# Side-chain replacements in a minibinder for a bacterial CULT domain

The target is a bacterial CULT domain-containing protein. Its binding site consists mostly of strands and loops, with a short helical segment, and mixes aromatic, aliphatic and polar side chains.

Target sequence: MHTKRGSFCAGAGGNGKNAFHCFFCGLAITSSDRFTTISHSNIHCFTNPSGLRCEIYTFSSCPGAIPYGQPTDEHSWFPEFRWSLALCRQCKNHLGWHYTSISKLSKPRGFWGLLSYHLRTR

Starting 64-residue minibinder: QQVELSDEDVRRILRNSITSRMRRQGASEREIERVLSKLRKKSAKELRKRLQRIPSFFYAFLKQ

Modelled complex:
Amino acid sequence: MHTKRGSFCAGAGGNGKNAFHCFFCGLAITSSDRFTTISHSNIHCFTNPSGLRCEIYTFSSCPGAIPYGQPTDEHSWFPEFRWSLALCRQCKNHLGWHYTSISKLSKPRGFWGLLSYHLRTR
Amino acid sequence: QQVELSDEDVRRILRNSITSRMRRQGASEREIERVLSKLRKKSAKELRKRLQRIPSFFYAFLKQ
Repeated sequence: MHTKRGSFCAGAGGNGKNAFHCFFCGLAITSSDRFTTISHSNIHCFTNPSGLRCEIYTFSSCPGAIPYGQPTDEHSWFPEFRWSLALCRQCKNHLGWHYTSISKLSKPRGFWGLLSYHLRTR
Repeated sequence: QQVELSDEDVRRILRNSITSRMRRQGASEREIERVLSKLRKKSAKELRKRLQRIPSFFYAFLKQ
């Protein structure tokens, strides 16, 4: 008997993670092994006050991004967190937000919420 | 790490973020240019103050 060959299909490199790249410049920003669950999901859809829908992925770390600006809880999509901008480290374009917990006792202490349409998988 | 943004960086970031979102929503190039024209009329100092509030800034420009 032969099981379905997920490991046999590992002739494709045996890689279970996908890299996410900056939509604007191609810099590697993060990867699927860095997905983190916030409020029971790593995918969140929000509507801003104008009715625009924003889909974000949540990550524990984003080596290719940097936070910008003083964290604020104003209009935060995650009520227990403050946000600052997350910018591409190379081209500085806006990729999403970096969140830090308001309470020092909360877990996680921080995470990244990146706009799906500002990331590319290849 | 503290990032420094030039006036040109601020304008580019806002232009690209607005354009990307408007295209995703099916806006025409003409509609995009109308919004970008309004963006160019604002000073870099004003745009820098609003950069951290990109969703609200977007909202204001789209409504006009």

Every structure and binding outcome here is computed, and none is measured. Each variant makes replacements in the incumbent, the best binder so far, and is compared with it.

## p.Val3Ile, p.Arg24Ala and p.Gln52Glu

Problem: Is this variant predicted to be the better binder?

Solution: No, it is predicted comparable, so the starting design stays. Ile3 keeps valine's contacts with target Ile66, Tyr68 and Lys92, and Ala24 still meets target Tyr117. Loop residue 52, previously in marginal contact, now hydrogen-bonds to target Tyr68. Binder Ile54 loses its packing, which may offset that gain.

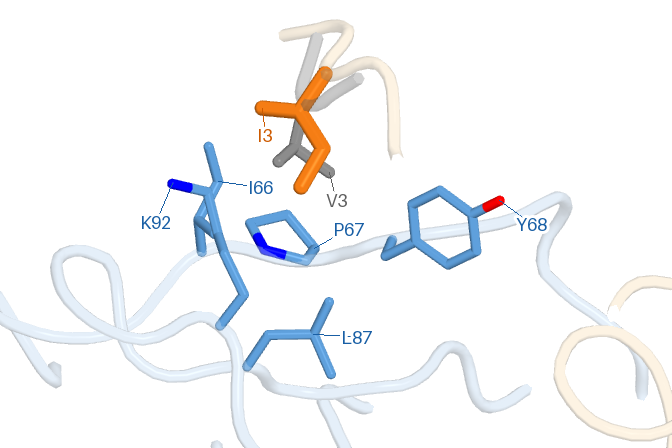
p.Val3Ile beside target Ile66, Tyr68 and Lys92, with the old side chain gray, the new one orange and target residues blue. These views use one predicted model apiece and draw its polar contacts as dashes; the text goes by what most predictions agree on, which may be fewer bonds.

## p.Arg24Asp, p.Gln52Trp and p.Leu62Met

Problem: True or false: this variant would outperform the incumbent.

Solution: False, the two are predicted to tie. Trp52 adds packing against target Tyr68 and Leu85, while Met62 in helix 4 largely loses leucine's contact with target Leu52. Asp24 still meets target Tyr117 despite the reversed charge.

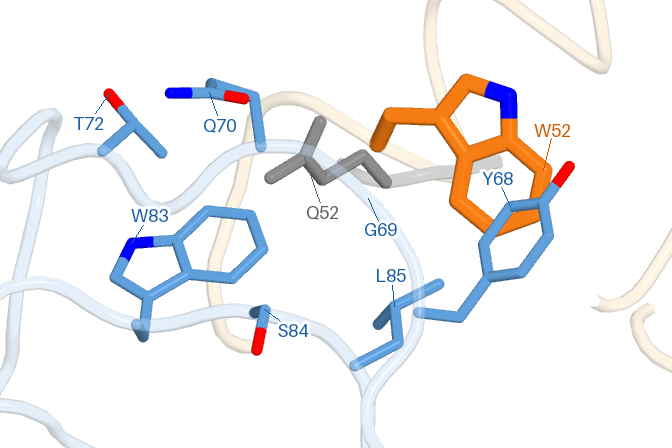
p.Gln52Trp near target Tyr68, Trp83 and Leu85.

## p.Leu5Ser, p.Arg24Leu and p.Leu51Tyr

Problem: How would these replacements affect complex formation?

Solution: It is predicted to be strongly disfavoured, and no reliable binding pose emerges. In the incumbent, loop residue Leu5 nestles against target Tyr68, Leu87 and Lys92, and Leu51 in helix 3 meets target Leu85. Serine may remove needed hydrophobic surface, or tyrosine may crowd its neighbours, but the three replacements cannot be separated.

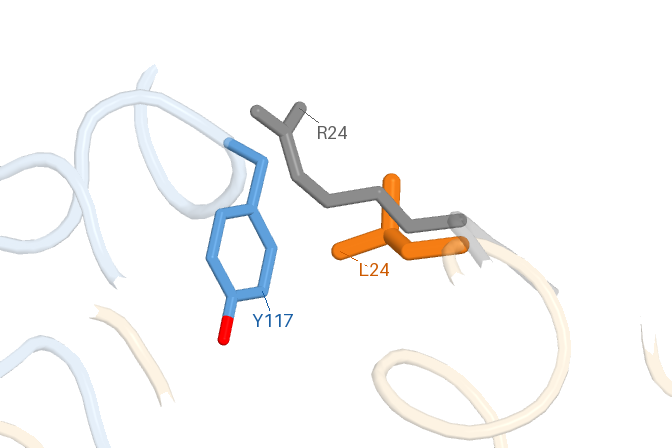
p.Arg24Leu beside target Tyr117, with the variant laid onto the incumbent's pose.

## p.Tyr59Phe

Problem: Would p.Tyr59Phe hurt how this binder sticks to the target?

Solution: No, no real effect is expected. Without its hydroxyl, this helix 4 ring rests against target Asn48 instead of Pro49. The hydroxyl seems dispensable, but removing it earns nothing.

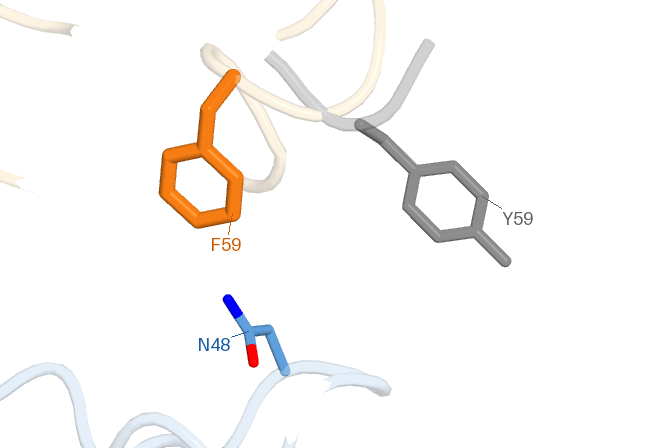
p.Tyr59Phe beside target Asn48, with the old binder laid onto the new pose.

## p.Gln25His, p.Arg48Met and p.Ile54Thr

Problem: How would you characterise this variant's binding?

Solution: Predicted binding is essentially unchanged. His25 preserves glutamine's contact with target Leu52, and Met48 leans on target Tyr68, which arginine only grazes. The smaller, more polar Thr54 trades target Leu85 and His94 for His75.

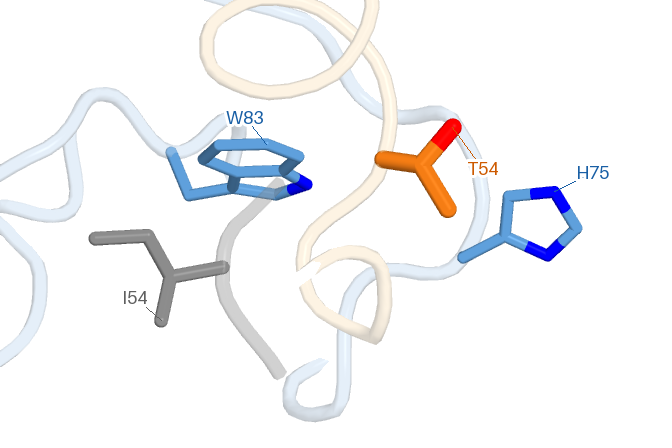
p.Ile54Thr near target His75 and Trp83, with the old binder laid onto the new pose.

## p.Gln52Phe

Problem: What is p.Gln52Phe likely to do to binding?

Solution: Likely nothing, the prediction says. The ring turns a glancing contact with target Gly69 into packing, while binder Ile54 loses target Leu85. As with glutamate and tryptophan here, new contacts bring no net advantage.

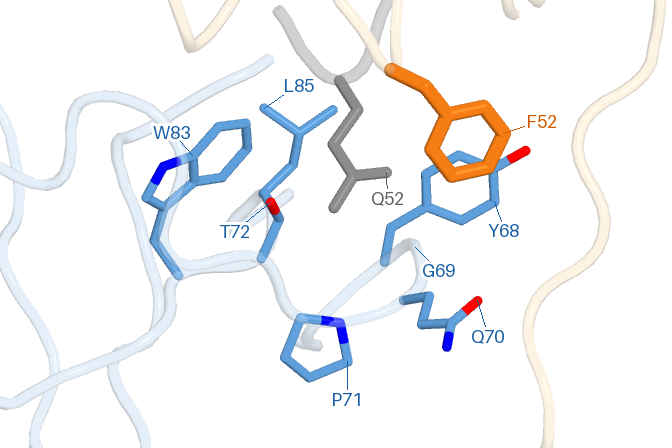
p.Gln52Phe near target Gly69, Gln70 and Trp83.

## p.Arg24Gln

Problem: Is the p.Arg24Gln variant predicted to be the better binder?

Solution: No, it is predicted comparable. Glutamine lies against target Tyr117, as arginine, alanine and aspartate do. This helix 1 contact apparently needs neither length nor positive charge.

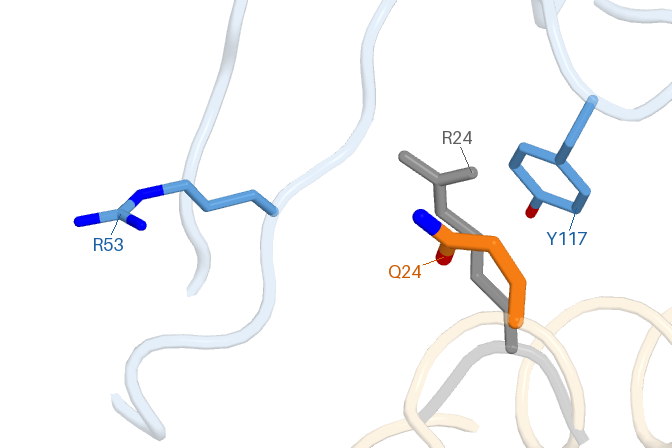
p.Arg24Gln beside target Arg53 and Tyr117.

## p.Ile13Tyr

Problem: True or false: p.Ile13Tyr would outperform the incumbent.

Solution: False, it is predicted to underperform badly, with no dependable placement on the target. Binder Ile13, in helix 1, sits against target Lys92. A compact aliphatic group suits lysine's hydrocarbon stem, and the larger tyrosine probably lacks room.

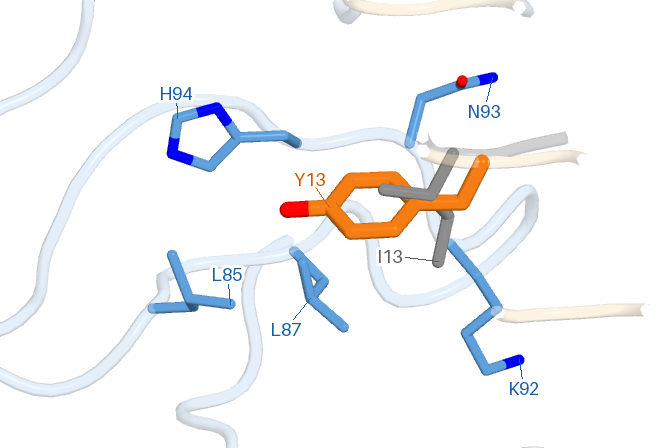
p.Ile13Tyr near target Leu87, Lys92 and His94.

## p.Leu5Met

Problem: What do you predict for complex formation with p.Leu5Met?

Solution: It is predicted to be disfavoured. Methionine retains target Tyr68 but loses Leu87 and Lys92, and binder Ile54 and Tyr59 also lose packing. Leucine and methionine are both hydrophobic, so leucine's branched shape seems to matter.

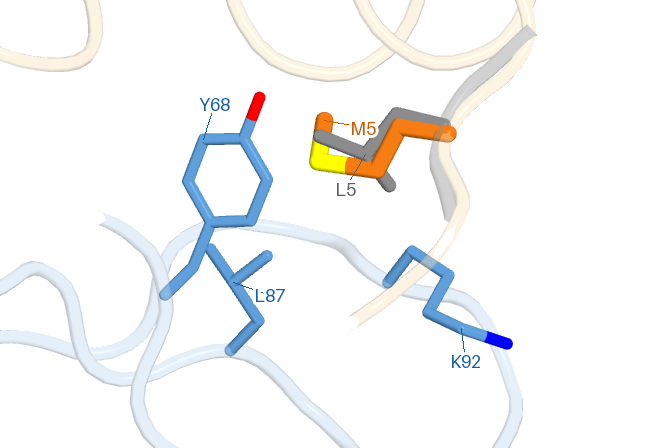
p.Leu5Met beside target Tyr68, Leu87 and Lys92.

## p.Arg12Asp, p.Ile13Thr and p.Arg48Glu

Problem: Would these replacements hurt binding?

Solution: Yes, they are predicted to hurt severely, leaving the pose uncertain. In the incumbent, Arg12 hydrogen-bonds to the backbone of target Cys91, Ile13 meets target Lys92, and Arg48 brushes target Tyr68. Aspartate's charged side chain cannot donate a hydrogen bond, threonine offers less hydrophobic surface, and two charges reverse. Any of these could contribute.

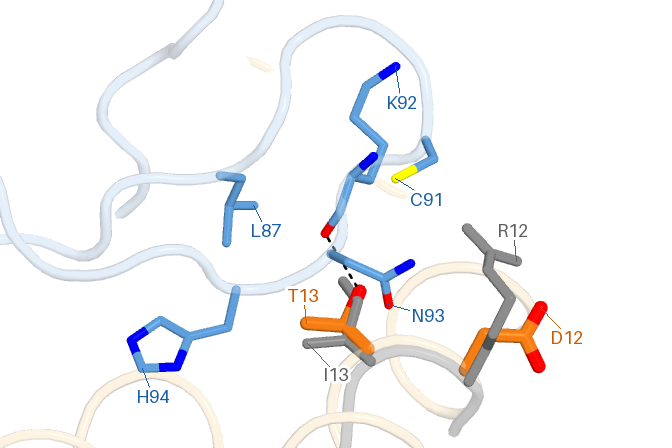
p.Ile13Thr and p.Arg12Asp near target Cys91, Lys92 and Asn93.

## p.Ile54Val

Problem: How would you characterise the outcome of p.Ile54Val?

Solution: Modelled binding is about the same. One carbon shorter, this helix 4 residue gives up target Leu85 and His94 and only skims His75 and Trp83. Together with the threonine variant, this suggests that isoleucine's packing is not essential.

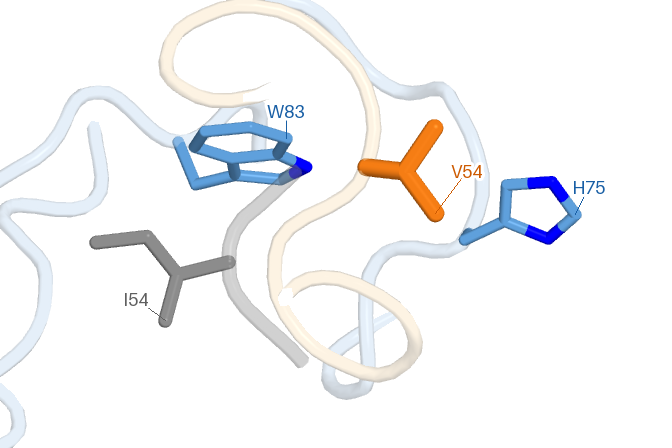
p.Ile54Val near target His75 and Trp83, with the old binder laid onto the new pose.

## p.Leu5Lys, p.Arg48Tyr and p.Leu51Val

Problem: What are these replacements likely to do to binding?

Solution: They are predicted to diminish it greatly, and no trustworthy complex results. Lys5 would put a positive charge where leucine touches target Leu87 and Lys92. That is a plausible cause, though the helix 3 replacements near target Tyr68 and Leu85 may share the blame.

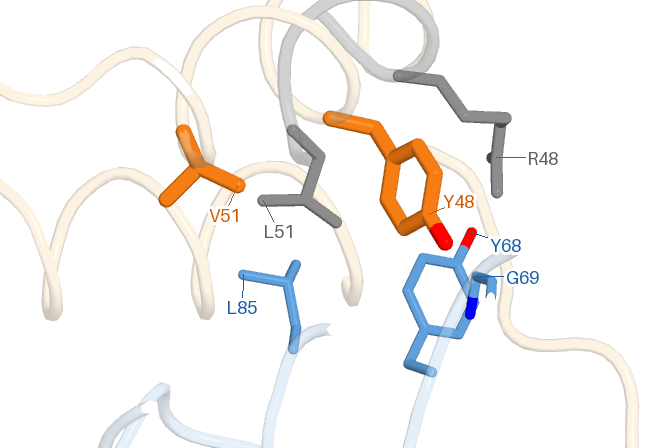
p.Arg48Tyr and p.Leu51Val near target Tyr68 and Leu85, with the variant laid onto the incumbent's pose.

## p.Arg12Gln

Problem: Is the p.Arg12Gln variant predicted to be the better binder?

Solution: Yes, it is predicted better and succeeds the starting design as incumbent. Glutamine keeps the hydrogen bond from helix 1 to the backbone of target Cys91. Binder Ser20 gains packing against target His118, while binder Tyr59 loses target Pro49. Removing a positive charge near target Lys92 while retaining a donor may help, though the contacts alone do not settle the reason.

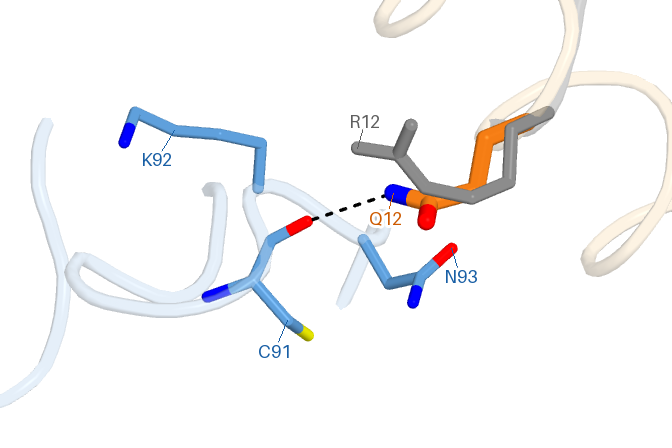
p.Arg12Gln beside target Cys91, Lys92 and Asn93.

## p.Gln1Met, p.Leu5Lys and p.Arg21Ala

Problem: True or false: this variant would outperform the incumbent.

Solution: False, it is predicted to fall far short and cannot be placed reliably. The incumbent's Gln1 and Arg21 only graze target Pro67 and Leu52, respectively. Losing the well-packed binder Leu5 is the likeliest cause, consistent with every other replacement there, although it is not isolated here.

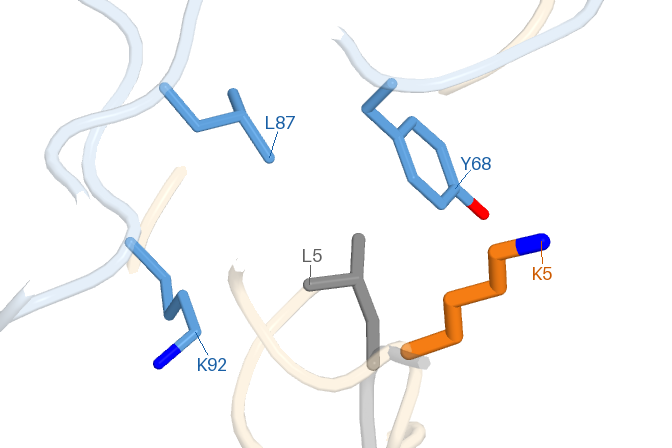
p.Leu5Lys near target Tyr68, Leu87 and Lys92, with the variant laid onto the incumbent's pose.

## p.Ser17Tyr

Problem: What do you predict for complex formation with p.Ser17Tyr?

Solution: It is predicted to be strongly disfavoured, with no convincing pose. Binder Ser17 makes only slight contact with target His94, but slight contact need not mean spare room. A bulky ring probably keeps helix 1 from settling against the target.

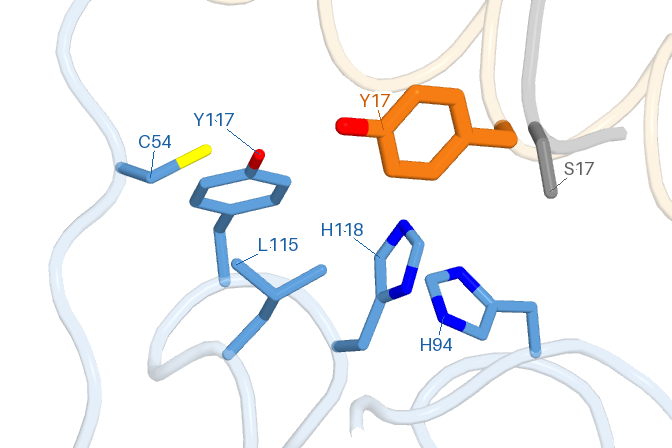
p.Ser17Tyr near target His94, Leu115 and His118.

## p.Arg24Ala, p.Gln25Asn and p.Pro55Asp

Problem: Would these replacements hurt binding?

Solution: No, they are predicted to help greatly, and this variant becomes the incumbent. Where Pro55 rests against target Trp83, Asp55 packs against and hydrogen-bonds to target Asn48, and adds a backbone hydrogen bond with target Ser50. Unlike proline, aspartate offers a backbone NH and a polar side chain, which may suit these polar partners.

Ala24 keeps target Tyr117 but gives up the incumbent arginine's contact with target Leu52 and its bond to the backbone of target Arg53. Asn25 now supplies that bond while retaining glutamine's contact with target Leu52. The pose shifts, with binder Ser17 bonding to target His94 and binder Arg21 reaching target Trp97. No single replacement can take the credit.

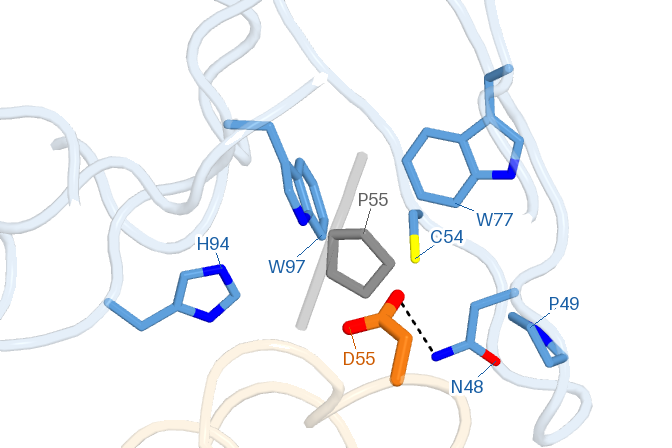
p.Pro55Asp near target Asn48, Pro49 and Trp97, with the old binder laid onto the new pose.

## p.Gln2Asn, p.Val3Ile and p.Ser20Val

Problem: How would you characterise this variant's binding?

Solution: Predicted binding is impaired, so the incumbent stays. Val20 touches target Phe23, Phe24, Tyr117 and His118 but cannot make serine's hydrogen bond to the last of these. Ile3 trades target Lys92 for Ile66, and binder residue 2 has no steady contact either way. Binder Ser17 and Arg21 also lose target His94 and Trp97, respectively. The lost interactions may outweigh the added packing, though no replacement is tested alone.

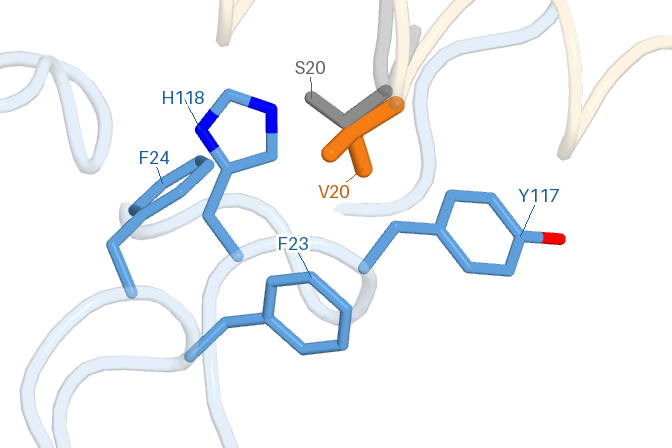
p.Ser20Val beside target Phe23, Phe24, Tyr117 and His118.

## What the target wants from a binder

The best design carries p.Arg12Gln, p.Arg24Ala, p.Gln25Asn and p.Pro55Asp. It has a confidently modelled interface and is predicted to bind far better than the starting design.

Final sequence: QQVELSDEDVRQILRNSITSRMRANGASEREIERVLSKLRKKSAKELRKRLQRIDSFFYAFLKQ

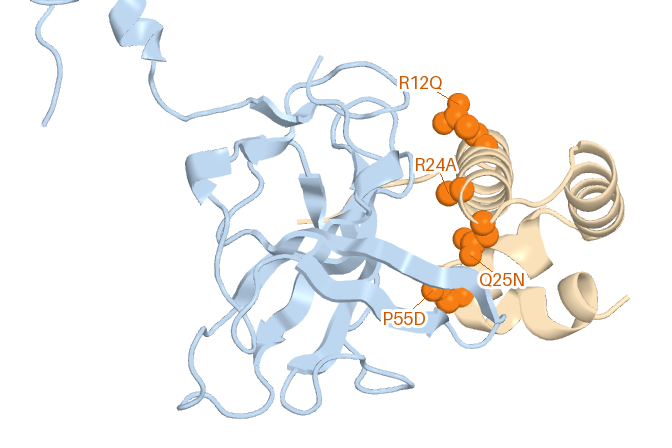
The final complex, with the target pale blue, the binder pale orange and side chains that differ from the start as orange spheres.

The predictions favour branched aliphatic side chains around target Lys92: binder Leu5, which also meets target Tyr68 and Leu87, and binder Ile13. Along helix 1, they favour a neutral donor at position 12 for the backbone of target Cys91, and small hydrogen-bonding serines at 17 and 20 for target His94 and His118. They also favour binder Ala24, Asn25 and Asp55 as a set, with polar contacts to target Asn48, Ser50 and Arg53. Binder Asn16 bonds to target Asn93, and binder Arg53 forms a salt bridge with target Glu74, but neither is tested by replacement.

The predictions argue against tyrosine at binder positions 13 and 17 and against giving up Leu5. Less certainly, because other replacements accompany them, they discourage aspartate at 12, threonine at 13 and valine at 20. The replacements tried at binder positions 52, 54, 59 and 62 appear tolerated but offer no predicted gain.